The target was a MarR family transcriptional regulator from Erythrobacteraceae, with the sequence: MSEPFGLPTGSLTVMALVEANPGSSQAALATQAGITGPSLVGILDELEKRGLVRRERSPTDRRRNMLVLTDEGKAMSERLFTAVDAIETPIREALGKEDYAQLIAALERAIAACVEGEDGR

The starting design was a 65-residue minibinder: MSKSEKMKRLLSGFKETMKEIEEIEDEEERKAKSRLSMFLYGTLAKYILGSPKVAFFTLIDYLNQ

A model of the two together, with the target as the first chain:
Amino acid sequence: MSEPFGLPTGSLTVMALVEANPGSSQAALATQAGITGPSLVGILDELEKRGLVRRERSPTDRRRNMLVLTDEGKAMSERLFTAVDAIETPIREALGKEDYAQLIAALERAIAACVEGEDGR
Amino acid sequence: MSKSEKMKRLLSGFKETMKEIEEIEDEEERKAKSRLSMFLYGTLAKYILGSPKVAFFTLIDYLNQ
């Protein structure tokens, strides 16, 4: 099966999490991604093979390595996010800044009412 | 519900919605509804996950499954 970039399913999520959480362990990334450790290892191996992520010694604890995006990984991430941001552009332009902000706030309140009621509080 | 369970339900609904949109014959309607679906589900995911990039990349990953 051909993915847009020839990467395993879950690869974009993992890239975004590595970028957002520099220095995360593999265990932490698997938890954040909601996948098993073995699934994460497979994704990381492919991303590393493609030159999109690498391991780096922690600047604060040289006994451990941390995962980071390479320059190519960062470039790919930014290219994808630019395309995603374009999804919102016509909506923002049609509504204008104030109405768009009101729409987002209203949606967030509606979402909270429907979804967050199950947090046990 | 846990964050993981909320995302699982969201992603299932997203995929089903996008499948329905693919069946729309009118190209202009299909494009408009696809954009709105991405916007709405992306906003939901951003609320749950706290990161626009993680949210949208997760949606895209799920569609390519």
């Amino acid at each position: 099966m051909s993915e847009p970039f020839g990467l395993p399913t879950g690869s974009l999520t993992v890239m975004a999490l590595v970028e957002a959480n520099p220095g995360s362990s593999q265990a932490a990334l698997a938890t954040q991604a909601g996948i098993t450790g073995p699934s994460l290892v497979g994704i990381l191996d492919e991303l590393e093979k493609r030159g999109l992520v690498r391991r780096e010694r922690s600047p604060t604890d040289r006994r451990r390595n941390m995962l980071v995006l390479t320059d190519e990984g960062k470039a790919m991430s930014e290219r994808l996010f630019t395309a995603v941001d374009a999804i919102e552009t016509p909506i923002r332009e049609a509504l204008g800044k104030e109405d768009y902000a009101q729409l987002i706030a209203a949606l967030e309140r509606a979402i909270a009412a429907c979804v967050e009621g199950e947090d046990g509080r | 519900m846990s964050k993981s369970e909320k995302m699982k339900r969201l992603l299932s609904g997203f995929k089903e919605t996008m499948k329905e949109i693919e069946e729309i014959e009118d190209e202009e309607e299909r494009k408009a509804k696809s954009r709105l679906s991405m916007f709405l589900y992306g906003t939901l995911a951003k609320y749950i996950l706290g990161s626009p990039k993680v949210a949208f990349f997760t949606l895209i990953d799920y569609l390519n499954q």

The site was largely helical. Binder helix 3 covered a nonpolar patch around target Leu12, Ala16, Leu80, Phe81 and Val84, bordered by the acidic Glu19, Asp85 and Glu88. Helix 2 met the target's Ile87, Ile91, Leu107 and Ile111, and helix 1 reached its acidic C-terminal end. All structures and binding outcomes here are computed predictions, with no measurements behind them. Mutated residues always belong to the binder, and their partners to the target.

The first candidate was K8Q+M38F+P52K. Lys8 had no lasting partner, Met38 touched target Ile87, and Pro52 rested on Phe81. In this variant, the predicted hold on the target was stronger. Phe38 and Lys52 kept those contacts, and Lys52 added salt bridges to Asp85 and Glu88, while binder Lys46 lost its bridge to Glu88. A positive charge beside the acidic border plausibly helped, though it was not tested alone. This became the working design.

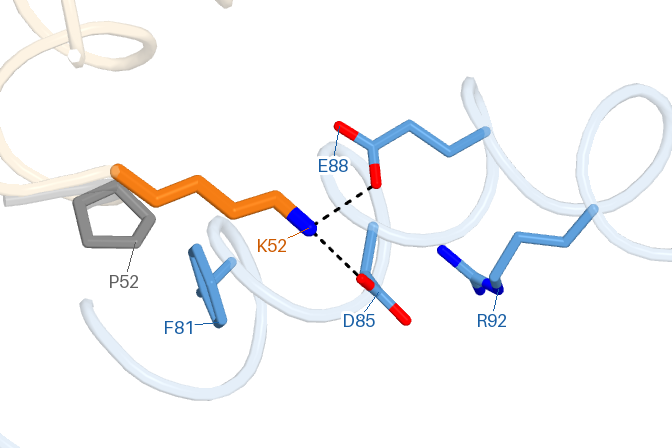
P52K is shown with the old side chain gray, the new one orange, and target Phe81, Asp85, Glu88 and Arg92 blue. Here and below, any dashes link polar atoms that lie close in one sampled model; a bond that most other predictions lack is treated as absent in the text.

K52N+F56M+F57W replaced that lysine along with Phe56, which lay on target Val84, and Phe57, which sat among Leu12, Ala16, Ser77, Leu80 and Phe81. The takeaway was that predicted binding deteriorated sharply. No reliable bound arrangement emerged; lost salt bridges and an oversized tryptophan were both possible causes.

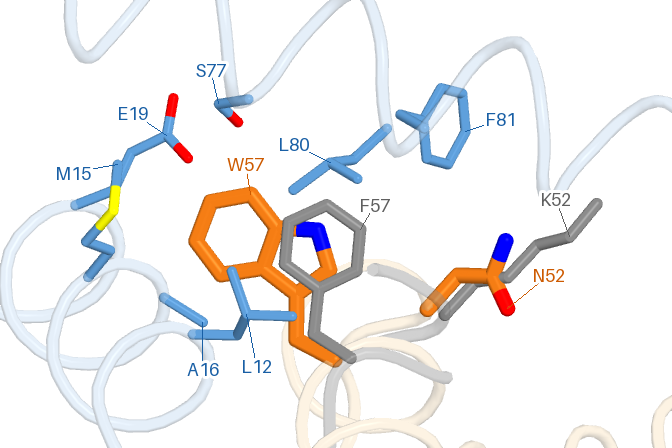
F57W and K52N are shown with target Leu12, Ala16, Leu80 and Phe81.

L40D+K52Y+I60P altered the bridging Lys52 and two nonpolar contacts, Leu40 with target Leu107 and Ile60 with Leu12. With these included, the binder was expected to fall far short of the working design. It could not be placed with confidence. A charge facing leucine, a proline within helix 3 and the missing lysine could each have contributed.

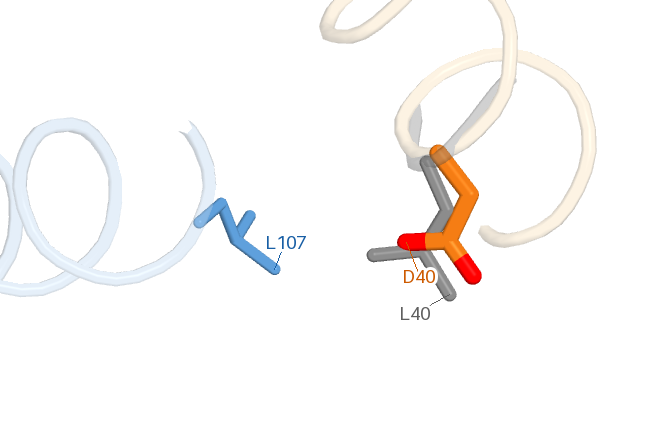
L40D is overlaid on the earlier design's pose beside target Leu107.

L40G+K52N+D61V revisited Leu40 and Lys52 and replaced Asp61, which hydrogen-bonded to the backbone of target Leu12 and Thr13 and to the Thr13 side chain. Given these mutations, expected binding was greatly diminished. The complex was too uncertain to read, but valine cannot make those bonds, and glycine tends to loosen helices.

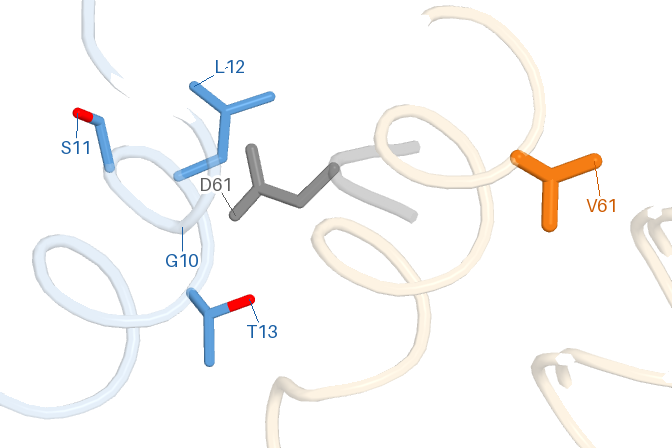
D61V is overlaid on the earlier design's pose beside target Gly10 through Thr13.

V54A+F56E+F57I changed helix 3 where Val54 met target Ala16 and Leu17, Phe56 met Val84, and Phe57 filled its pocket. Modelled binding suffered badly. Ala54 no longer reached Leu17, and Glu56 sat close to Asp85 and Glu88, although Ile57 kept the pocket contacts. Charge repulsion and thinner packing probably outweighed a new hydrogen bond from Glu56 to the Asp85 backbone.

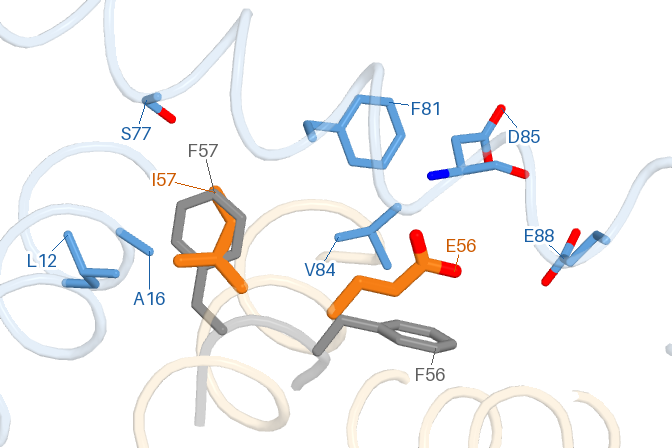
F57I and F56E are shown with target Leu12, Phe81, Val84, Asp85 and Glu88.

F39L+Y47F+F57Q changed three aromatics: Phe39, set among target Glu88, Ile91, Tyr100, Leu103 and Ile104; Tyr47, against Glu108, Ile111 and Ala112; and Phe57. In this variant, the computed hold was far weaker. No dependable pose was found. Polar glutamine in a mostly nonpolar pocket was one suspect, and the smaller side chain at position 39 another.

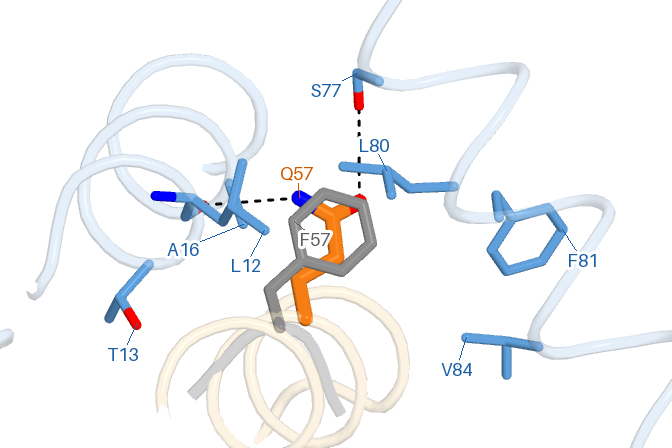
F57Q is shown with target Leu12, Ala16, Ser77, Leu80 and Phe81.

R35L+D61E lengthened Asp61 and replaced Arg35, which bonded to the backbone of target Ala86 and Ile87 and touched Pro90. The upshot was a steep deterioration in predicted binding. Leu35 touched only Ile87. Glu61 bonded along the backbone from Gly10 to Thr13, but binder Ile60 lost Leu12, suggesting that the longer acid displaced neighboring packing.

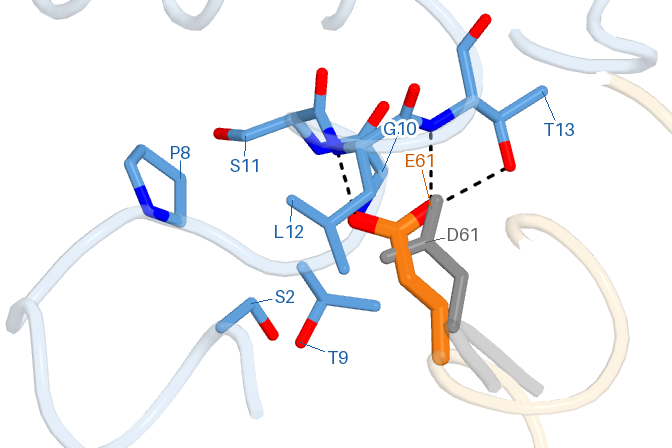
D61E is shown with target Gly10, Ser11, Leu12 and Thr13.

R35D+T43Q replaced the same arginine and, further along helix 2, Thr43, which rested on target Leu107. With this pair, the binder was predicted to outbind the working design, and both were carried forward. Asp35 kept only Ile87 and Gln43 merely grazed the target, but binder Lys6 gained a bridge to Asp119, Phe38 reached Val84, and Tyr47 reached Val115. The benefit may have been indirect. The arginine's bonds appeared dispensable, casting suspicion on D61E in the preceding candidate.

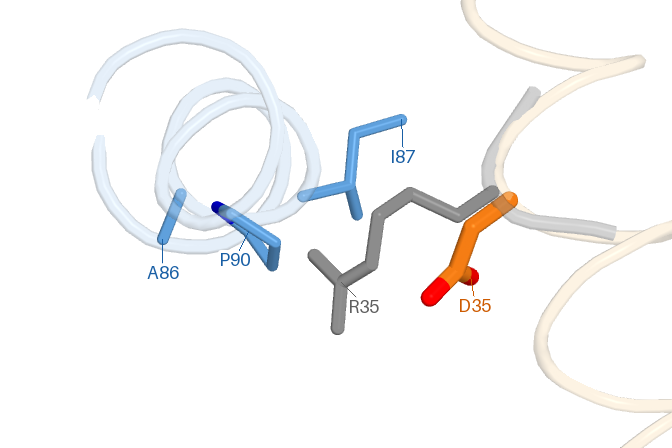
R35D is shown with target Ala86, Ile87 and Pro90.

R9A+F57Y replaced Arg9, a helix 1 residue paired with target Glu118, and added a hydroxyl to Phe57 in its pocket. Given these changes, expected binding was diminished. The salt bridge disappeared, while Tyr57 hydrogen-bonded to Ser77 and the Phe81 backbone. Those bonds may not have repaid the cost of burying a polar group.

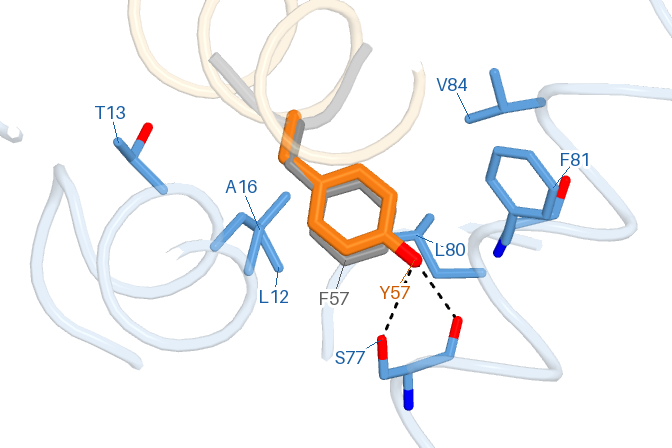
F57Y is shown with target Leu12, Ala16, Ser77, Leu80 and Phe81.

In S4N+K46V+T58S, the original Ser4 had no regular partner, Lys46 brushed target Ile104, and Thr58 hydrogen-bonded to Thr13. Predicted binding suffered. Ser58 kept its bond, but binder Lys52 lost Asp85, Phe39 traded Leu107 for Tyr100, and Phe56 left Phe81. Small shifts across the interface may have been responsible.

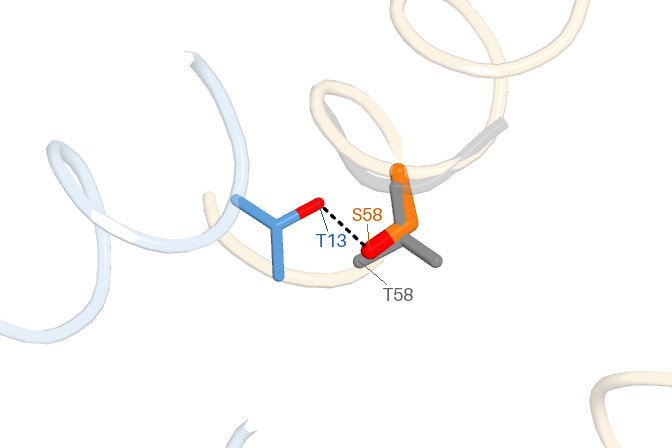
T58S is shown with target Thr13.

R9Q+K53Q+N64D changed Arg9, the partner of target Glu118; Lys53, which bridged to Glu19 and bonded to Ser77; and Asn64, against Glu3 and Pro4. This variant's modelled hold was much weaker. Gln53 hydrogen-bonded to Glu19 and Ser77, but both salt bridges were gone and Asp64 lay against Glu3. A more negative binder probably suited these acidic surroundings poorly.

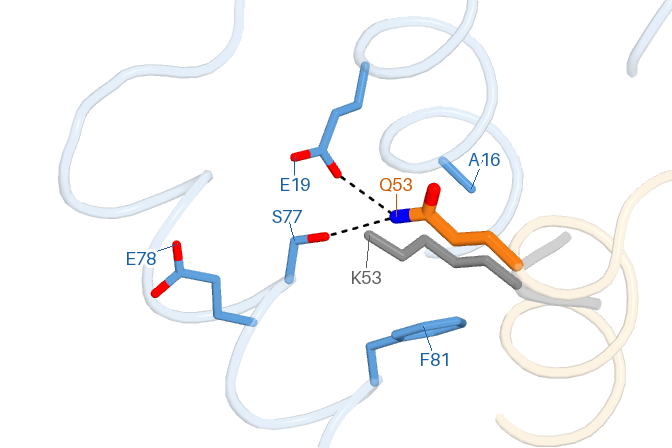
K53Q is shown with target Glu19, Ser77, Glu78 and Phe81.

L40M+K52R made conservative exchanges at Leu40, on target Leu107, and Lys52, paired with Asp85 and Glu88. The result was that computed binding deteriorated. Both replacements kept those partners, so their own contacts offered no explanation. Elsewhere, binder Phe56 lost Phe81 and Ile60 lost Val84, hinting at looser helix 3 packing.

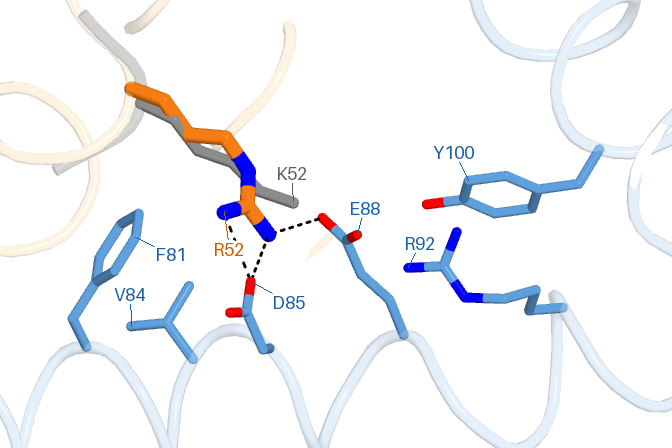
K52R is shown with target Phe81, Asp85, Glu88 and Arg92.

V54K+F57Y+I60V altered Val54, on target Ala16 and Leu17, the pocket residue Phe57, and Ile60, on Leu12, Leu80 and Val84. With these included, the binder was predicted to underperform the working design by a wide margin. Lys54 reached the Gln32 backbone but left Ala16, Val60 retained only Leu12, and Tyr57 bonded to Ser77 while binder Lys53 ceased to. Eroded nonpolar packing was a likely cause.

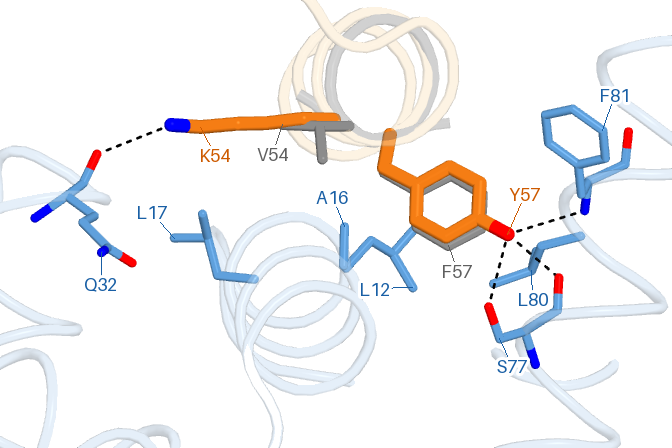
F57Y and V54K are shown with target Ala16, Leu17, Gln32, Ser77 and Phe81.

Q43W+L44M+D61I replaced the lightly engaged Gln43, Leu44 on target Ile111, and the backbone-binding Asp61. Given this set, expected binding was severely diminished. Trp43 gained packing and a bond to Glu88, and Met44 kept Ile111, but Ile61 lay on Gly10 and Leu12 without hydrogen bonds. Added bulk apparently could not compensate for that polar anchor.

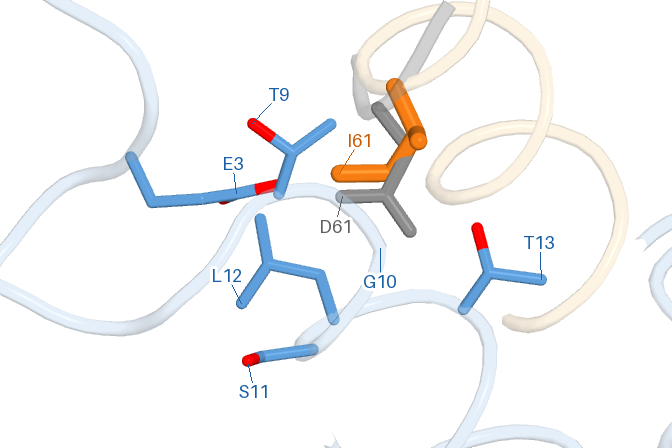
D61I is shown with target Gly10, Ser11, Leu12 and Thr13.

K6L+R9D+N64W changed both ends of the binder, where Lys6 met target Val115 and Asp119, Arg9 met Glu118, and Asn64 met Glu3 and Pro4. Modelled binding suffered. Leu6 moved to Ile111 and Trp64 covered Pro4 and Leu12, but both salt bridges vanished, and binder Phe39 and Leu40 lost Leu107. Poorer charge matching may have unsettled that side of the interface.

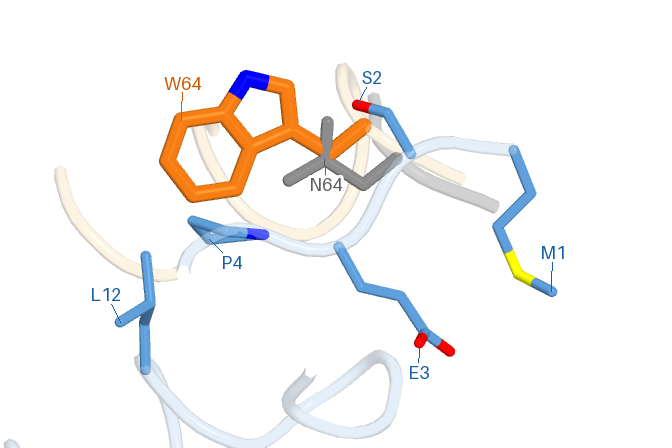
N64W is shown with target Glu3, Pro4 and Leu12.

F38W+L40F enlarged Phe38, on target Val84 and Ile87, and Leu40, on Leu107. In this variant, the predicted hold was essentially unchanged, and the working design stayed as it was. The larger rings kept the same partners, suggesting room for bulk but little reward for it.

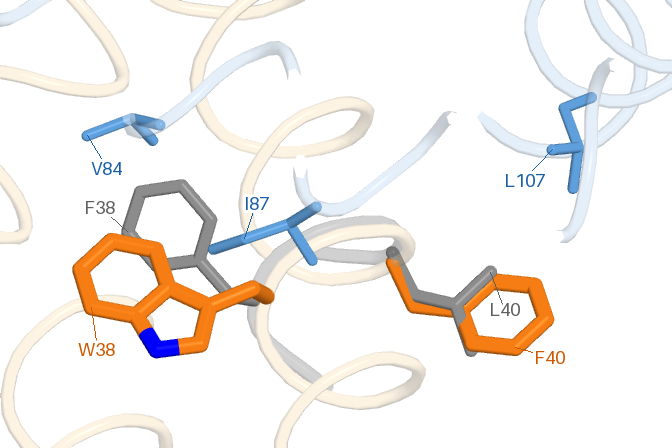
F38W and L40F are shown with target Val84, Ile87 and Leu107.

R9Q+L40F+K53H repeated the change facing target Leu107 and replaced Arg9 and Lys53, the partners of Glu118 and Glu19. The takeaway was a large deterioration in predicted binding. His53 retained only Phe81, Gln9 had no stable partner, and binder Lys52 lost Asp85. Since Phe40 had just been tolerated, the missing positive charges were the likelier cause.

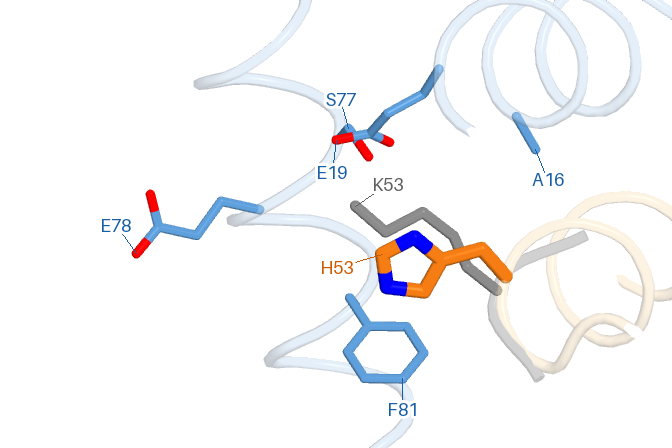
K53H is shown with target Ala16, Glu19, Ser77 and Phe81.

S4V+L44A+F56Y changed the unengaged Ser4, Leu44 on target Ile111, and Phe56 on Phe81 and Val84. With these included, the binder was expected to outbind the working design, and all three were kept. Val4 skimmed Thr31, Ala44 still touched Ile111, and Tyr56 preserved the ring's packing while adding a hydrogen bond to Glu88. That bond was a plausible source of the gain, although no candidate isolated it.

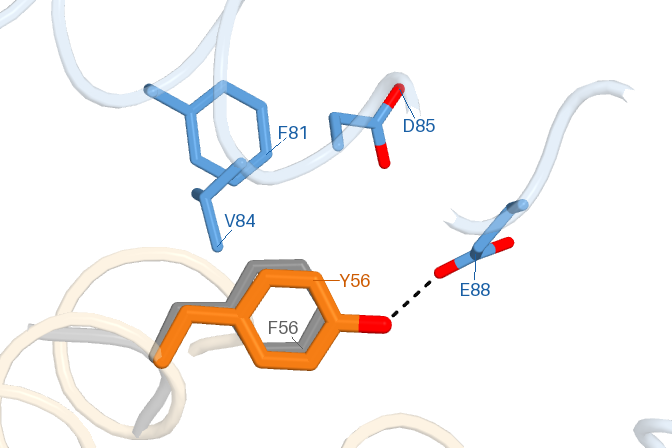
F56Y is shown with target Phe81, Val84, Asp85 and Glu88.

R9K+I21L changed helix 1 at Arg9, paired with target Glu118, and Ile21, which had no lasting contact. Given this pair, expected binding was about the same, and neither was adopted. Lys9 did not keep the bridge, which suggested that earlier losses involving position 9 owed more to the accompanying mutations.

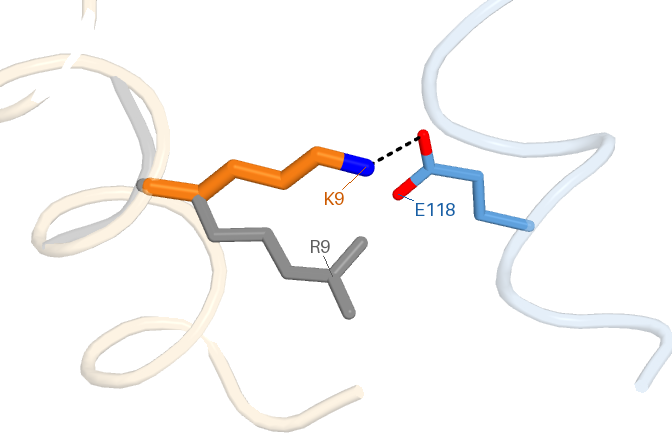
R9K is shown with target Glu118.

The best design carried S4V+K8Q+R35D+M38F+T43Q+L44A+P52K+F56Y and was predicted to bind far better than the start, through a confidently modelled interface. Its sequence was: MSKVEKMQRLLSGFKETMKEIEEIEDEEERKAKSDLSFFLYGQAAKYILGSKKVAYFTLIDYLNQ

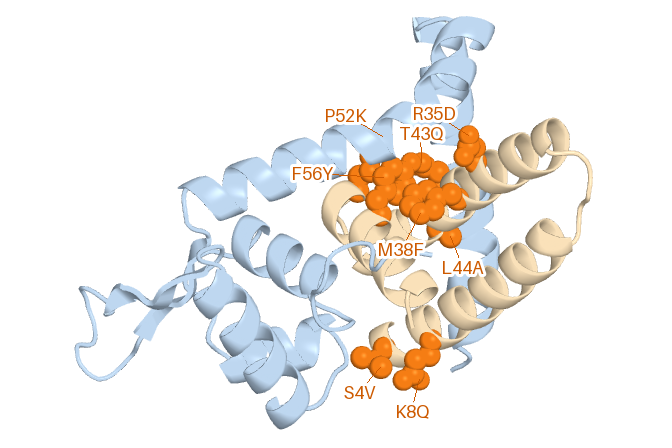
The final complex is shown with the target pale blue, the binder pale orange, and side chains that differ from the start as orange spheres.

Although the mutations were only tested in groups, the predictions favored a binder anchored through helix 3. They preferred phenylalanine at 57 in the pocket by target Leu12 and Phe81, supported by nonpolar Val54 and Ile60, and a short aspartate at 61 to bond with target Leu12 and Thr13. At the acidic border they favored Lys52 facing Asp85 and Glu88, Lys53 facing Glu19, and Tyr56 combining ring packing with a hydrogen bond. On helix 2, the favored designs kept aromatics at 38, 39 and 47 and a nonpolar residue at 40, while alanine sufficed at 44 and arginine was unnecessary at 35. The predictions argued against polar or larger groups at 57, a longer or nonpolar side chain at 61, an acid at 56, replacing either lysine at 52 or 53, and placing glycine or proline within the contacting helices.